# Mutational analysis of a minibinder against a Clostridium magnum helix-turn-helix protein

The target was a helix-turn-helix protein from Clostridium magnum, or possibly one domain of it.

Target sequence: MIENNLKKYRKRLSITQQMIANELGVTKQYISKIERGEDTPNIDLCYRIKKYFENSAFEKSNGTQCINLKIEDLFYETNDVDIMNI

Starting binder: SKYSEKEFLELLKKEVREVKERLRELMAKFLEEYGKPSEKQIQIFLEGVDRELEFRAKNFIPKYEASKERVSKALDAFEDVYDEIALELIAAAQ

Structure prediction before any mutation:
Amino acid sequence: MIENNLKKYRKRLSITQQMIANELGVTKQYISKIERGEDTPNIDLCYRIKKYFENSAFEKSNGTQCINLKIEDLFYETNDVDIMNI
Amino acid sequence: SKYSEKEFLELLKKEVREVKERLRELMAKFLEEYGKPSEKQIQIFLEGVDRELEFRAKNFIPKYEASKERVSKALDAFEDVYDEIALELIAAAQ
């Protein structure tokens, strides 16, 4: 199962769902579904979200800080299979 | 369910209006005290907004025995409040 930390990182950067929606050319409702785990974005969209967060962090630091997010920091497999198989 | 869809939506609208009014009051006091808040101060305030909205959602959803669809509507409505308050604060802090 793929879960995500999208809401966590978005709020750390003071980014709204609407800001992400505008950047990606999708609806706010779609972002909300992703955050609730009801949809999983394709790899292209995951990369664009990562880049948007990295760019936003760089801009907010006036070019003095770079964060290096991995896709796995945002979208990851749970250990539900491991828990169920233990 | 105890509540019709119309009754549920009216209760949700009422809760949203009340929390939004409260958060706007807090935001006005925050801006009065700090004038032009730093990025860190904005982040701390919005963390507080998020905690208040989580508290309200946790009380609202079980109180009305919300179905899965109604839970989604409530969570979306509270997150819409977060977005609205955050945009207002960021614009006012410019």

Nothing was measured in the laboratory; all structures and effects on binding were computed predictions.

Round 1. The starting binder received F30A and D80N, and predicted binding was enhanced. On binder helix 3, the salt bridge from D80 to target K28 became a hydrogen bond from the neutral amide. Position 30, on helix 1, had no lasting target contact in either form. Neither mutation could be credited alone, and both entered the parent sequence, the best design so far.

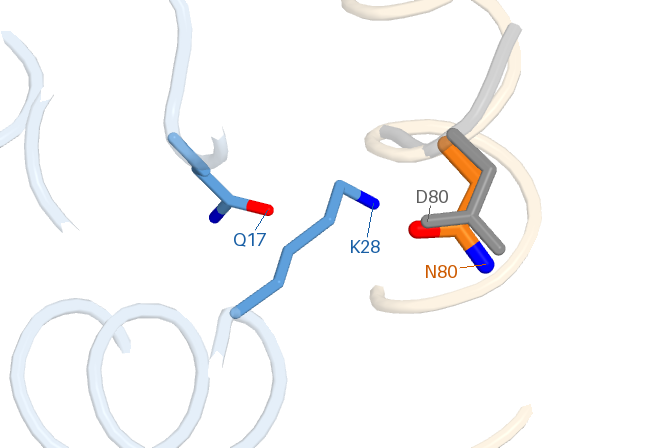
D80N with target Q17 and K28, showing the old side chain in gray, the new one in orange and target residues in blue. Here and below, any dashes link polar atoms that lie close in one sampled model; a bond that most other predictions lack is treated as absent in the text.

Round 2. D76L with D83G was evaluated and was predicted to bind far more weakly than the parent sequence. On helix 3, D76 had hydrogen-bonded to target S32 and paired with target R36. D83 had formed salt bridges with target R10 and K28, rested against T16, Q17 and K28, and hydrogen-bonded to the backbone of Q17 and Q18. The variant could not be placed reliably, plausibly because leucine and glycine cannot replace these polar interactions.

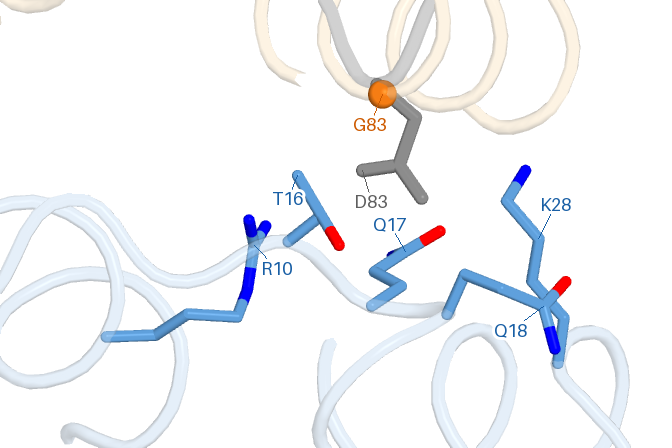
D83G, overlaid on the parent pose, with target R10, T16, Q17, Q18 and K28.

Round 3. After E79D and D83H, the computed affinity was far lower. E79, on helix 3, had formed salt bridges with target K7, R10 and K11 and touched Q17, despite lying near the like-charged target E35. No dependable binding mode emerged. Either the shorter reach of aspartate or the lost carboxylate at position 83 could have been responsible.

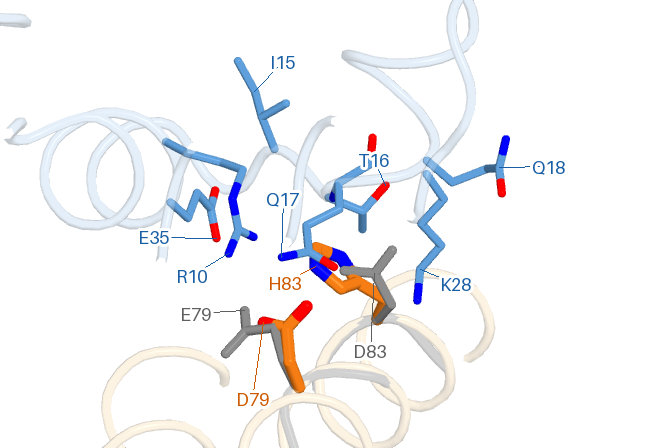
D83H and E79D, overlaid on the parent pose, with target R10, I15, T16, Q17, Q18, K28 and E35.

Round 4. The variant carrying L12A and P62R was modelled as about as good a binder as the parent sequence. Neither position 12 on helix 1 nor position 62 on helix 2 engaged the target consistently, before or after. The mutations were not kept.

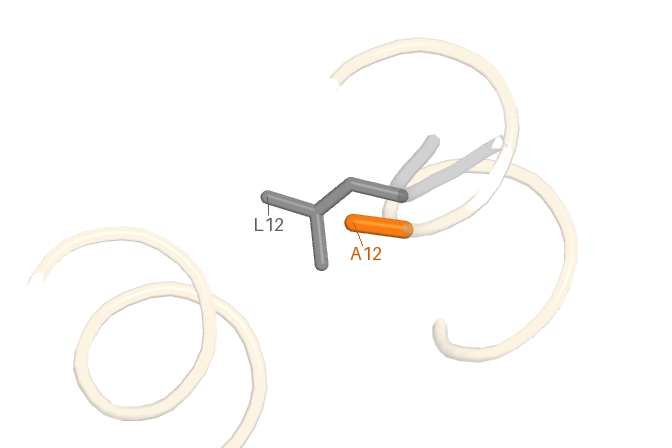
L12A, with no target residue close enough to be drawn.

Round 5. As for the variant with S72Q and D83Q, it was expected to bind far worse. S72, on helix 3, had lain against target R36 and hydrogen-bonded to target E38. The new contacts were uncertain, as was the whole pose. Glutamine can hydrogen-bond but lacks the charge with which D83 had met target R10 and K28, a possible cause that could not be separated from S72Q.

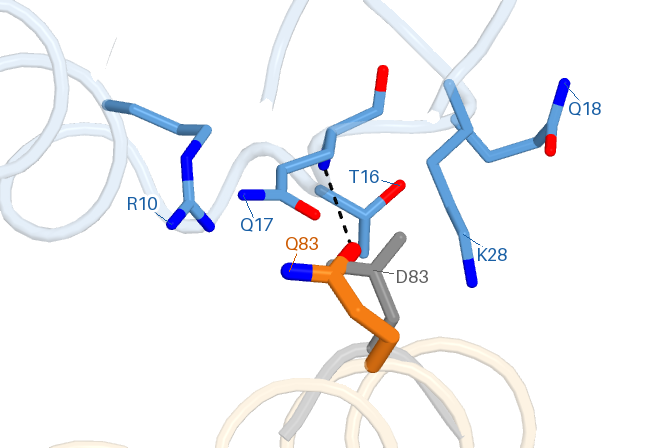
D83Q with target R10, T16, Q17, Q18 and K28.

Round 6. The predicted effect of S72Y on binding was detrimental. The tyrosine leaned against target R36 and E38, but the serine's hydrogen bond to E38 was gone. In this background, the added packing apparently did not make up for that bond, and serine was retained.

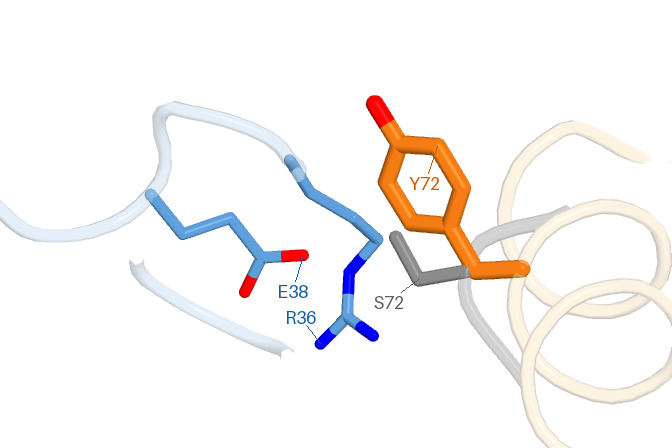
S72Y with target R36 and E38.

Round 7. The binder was changed by Q43E and S72E, and a large impairment of predicted binding followed. Q43, on helix 2, had only grazed target R12 and S14, whereas S72 had hydrogen-bonded to target E38. A glutamate facing E38 might be repelled, but without a trustworthy model of the complex this remained conjecture.

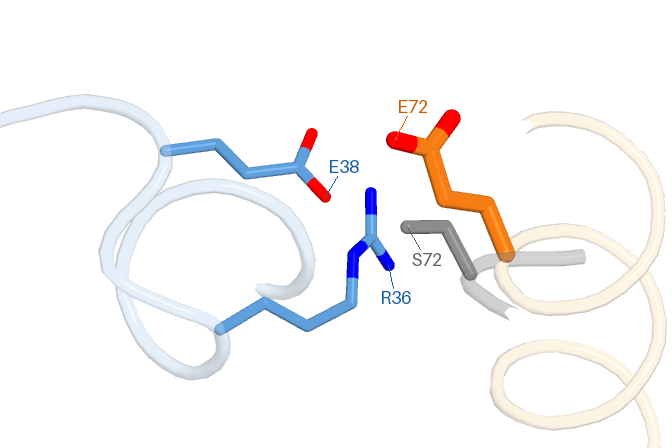
S72E with target R36 and E38.

Round 8. On evaluation, L87G was predicted to bind more strongly than the parent sequence. The leucine, on helix 3, had packed against target T16, which glycine scarcely reached, and binder E79 also lost its packing with target Q17. These losses did not explain the gain, although a bulky hydrophobic group may have suited this polar loop residue poorly. L87G was carried forward.

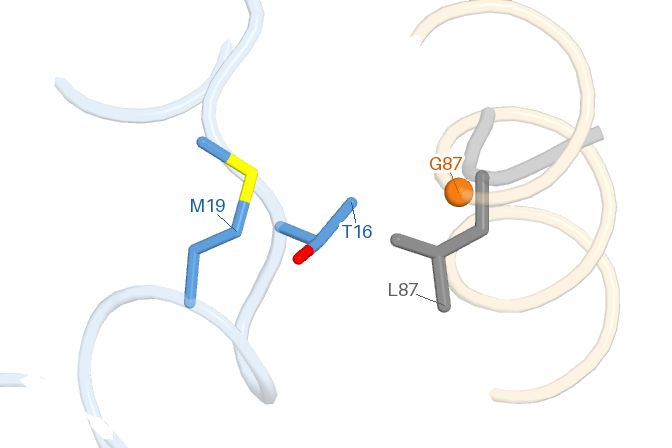
L87G with target T16 and M19.

Round 9. After R22K and L75E, the modelled affinity was higher. Neither position 22 on helix 1 nor position 75 on helix 3 held a stable target contact before or after, so the contacts offered no explanation. Added negative charge might have complemented the basic target surface at a distance. Both mutations joined the parent sequence.

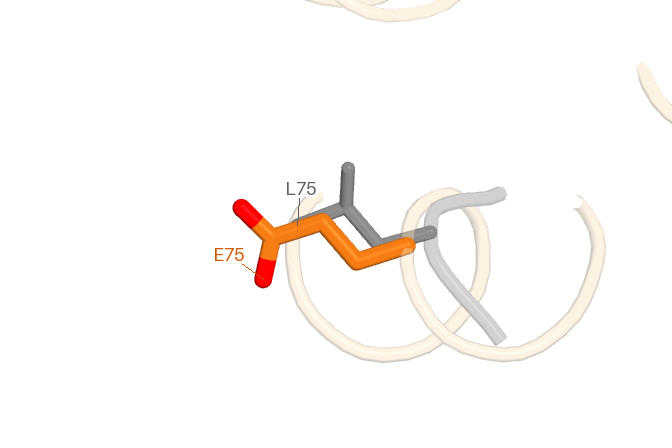
L75E, with no target residue near enough to be shown.

Round 10. The variant with S72A and Y82D was a worse predicted binder than the parent sequence. On helix 3, the packing of Y82 against target K11 gave way to a salt bridge, while alanine lost the by now faint contact of S72 with target R36 and E38. Binder Q43 gained a hydrogen bond to the backbone of target R12, and E79 gained packing and a hydrogen bond with target Q17. However, E79 lost its salt bridges to target K7 and R10, and D76 its hydrogen bond to target S32. The losses seemed to outweigh the gains.

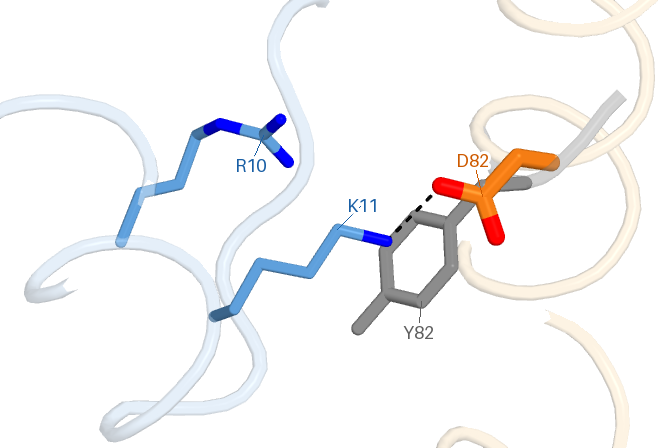
Y82D with target R10 and K11.

Round 11. For the variant with E79Q and N80Y, the prediction was much worse binding. Glutamine removed the charge that had paired with target K7, R10 and K11, and tyrosine put a large ring where N80 had hydrogen-bonded to target K28. Either could explain why no credible bound arrangement was found.

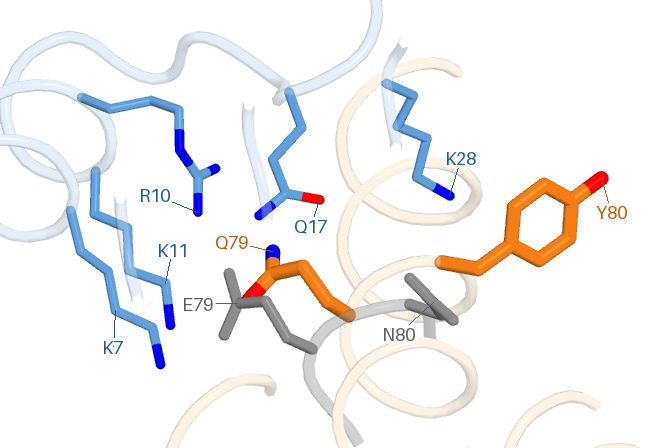
E79Q and N80Y with target K7, R10, K11, Q17 and K28.

Round 12. The computed effect of D76E with I90L was roughly neutral. The longer acid kept the salt bridge to target R36 but lost the hydrogen bond to target S32. On helix 3, L90 brushed target S14, T16 and M19, as I90 had. A hydrogen bond from S72 to target E38 and a salt bridge from D83 to target R10 reappeared, perhaps compensating. The parent sequence was unchanged.

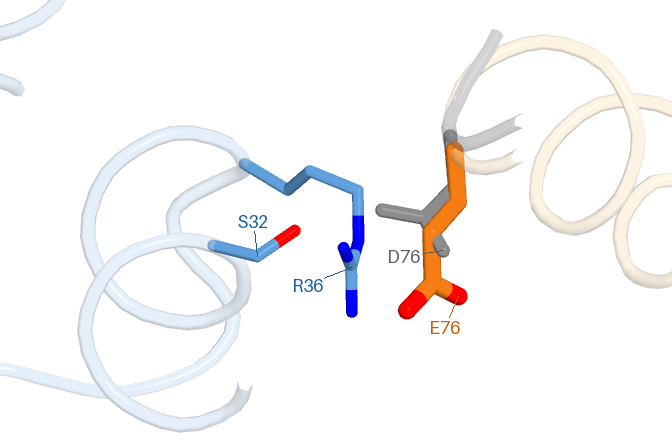
D76E with target S32 and R36.

Round 13. The binder was altered by Y82K and G87T, and predicted binding was severely impaired. Lysine put a positive charge where tyrosine had rested on target K11, and threonine restored bulk beside target T16. Repulsion and crowding were both plausible, but the pose was too uncertain to show either.

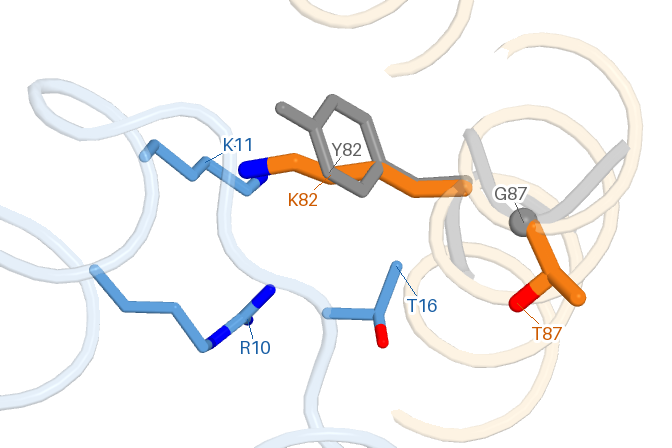
Y82K and G87T, overlaid on the parent pose, with target R10, K11 and T16.

Round 14. P62R, evaluated alone, was predicted to bind about as strongly as the parent sequence. As in round 4, neither proline nor arginine at this helix 2 position made a persistent target contact. The mutation was not adopted.

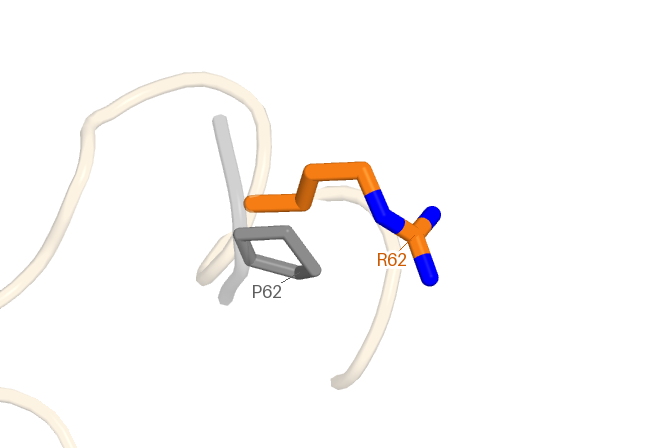
P62R, with no target residue within drawing range.

Round 15. After I42V and A86L, the expected affinity was far lower. Position 42, on helix 2, stayed in marginal contact with target S14. On helix 3, A86 had only skimmed target T16, whereas leucine pressed against S14, I15 and T16. Binder Q43 gained a hydrogen bond to target S14, E79 packing with target Q17, and D83 a salt bridge to target R10. Yet D83 lost its packing with target Q17 and its hydrogen bond to the Q18 backbone. The leucine may have displaced D83, although A86L was not tested alone.

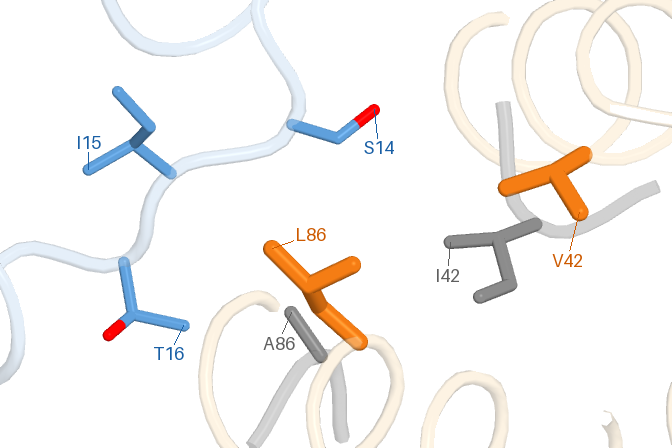
A86L and I42V with target S14, I15 and T16.

Round 16. The variant with S72Y and I90Y was a better predicted binder than the parent sequence. Where I90 had made only glancing contacts, Y90 packed against target M19 and hydrogen-bonded to target K60 and the S14 backbone, a mixed site suited to a ring bearing a hydroxyl. Y72 lay against target R36 and E38. E79 regained packing with target Q17 and was no longer close to target E35, and D83 regained its salt bridge to target K28. Since S72Y alone had been detrimental, I90Y was the likelier contributor, but the background differed and it was never isolated. Both were kept.

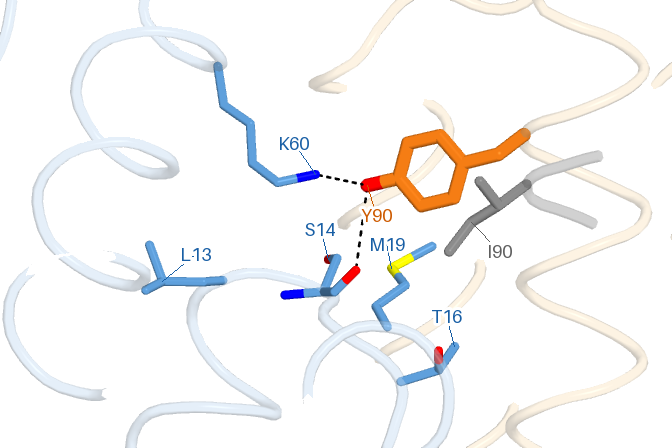
I90Y with target L13, S14, T16, M19 and K60.

The best design combined R22K, F30A, S72Y, L75E, D80N, L87G and I90Y. It was predicted to bind far better than the starting binder, with a confidently modelled interface.

Final binder: SKYSEKEFLELLKKEVREVKEKLRELMAKALEEYGKPSEKQIQIFLEGVDRELEFRAKNFIPKYEASKERVYKAEDAFENVYDEIAGELYAAAQ

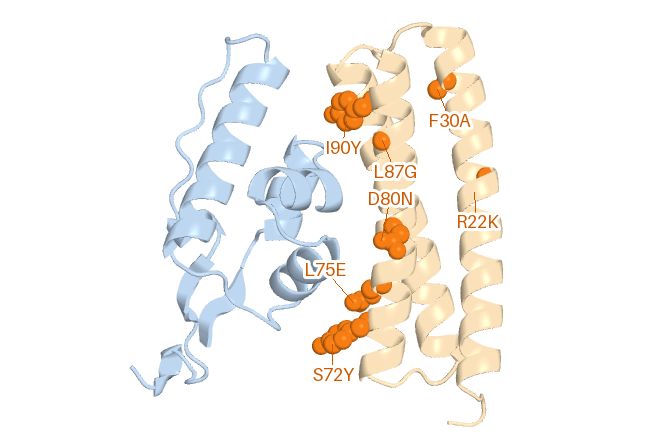
The final complex, with the target in pale blue, the binder in pale orange and side chains that differ from the start as orange spheres.

Overall, the predictions favored an acidic face on binder helix 3 set against the target's basic residues. D83 met target K28 and the backbone of Q17 and Q18, E79 met target K7, R10 and K11, and D76 met target R36 and S32, with glutamate apparently tolerated at position 76. On helix 2, E39 and D50, which were never varied, paired with target K60 and K11, respectively. Around these acids, the favored design had a neutral amide at position 80, small residues at 86 and 87 beside target T16, and tyrosines at 82 and 90 against target K11 and M19. Tyrosine at 72 was favored only together with Y90.

The predictions argued against replacing D83 or E79, placing either charge at position 82, setting an acid opposite target E38, or enlarging position 86, although each of these was tested only alongside a second mutation. Extra contacts did not reliably improve predicted binding, and appeared useful only when the interactions of the central acids were preserved.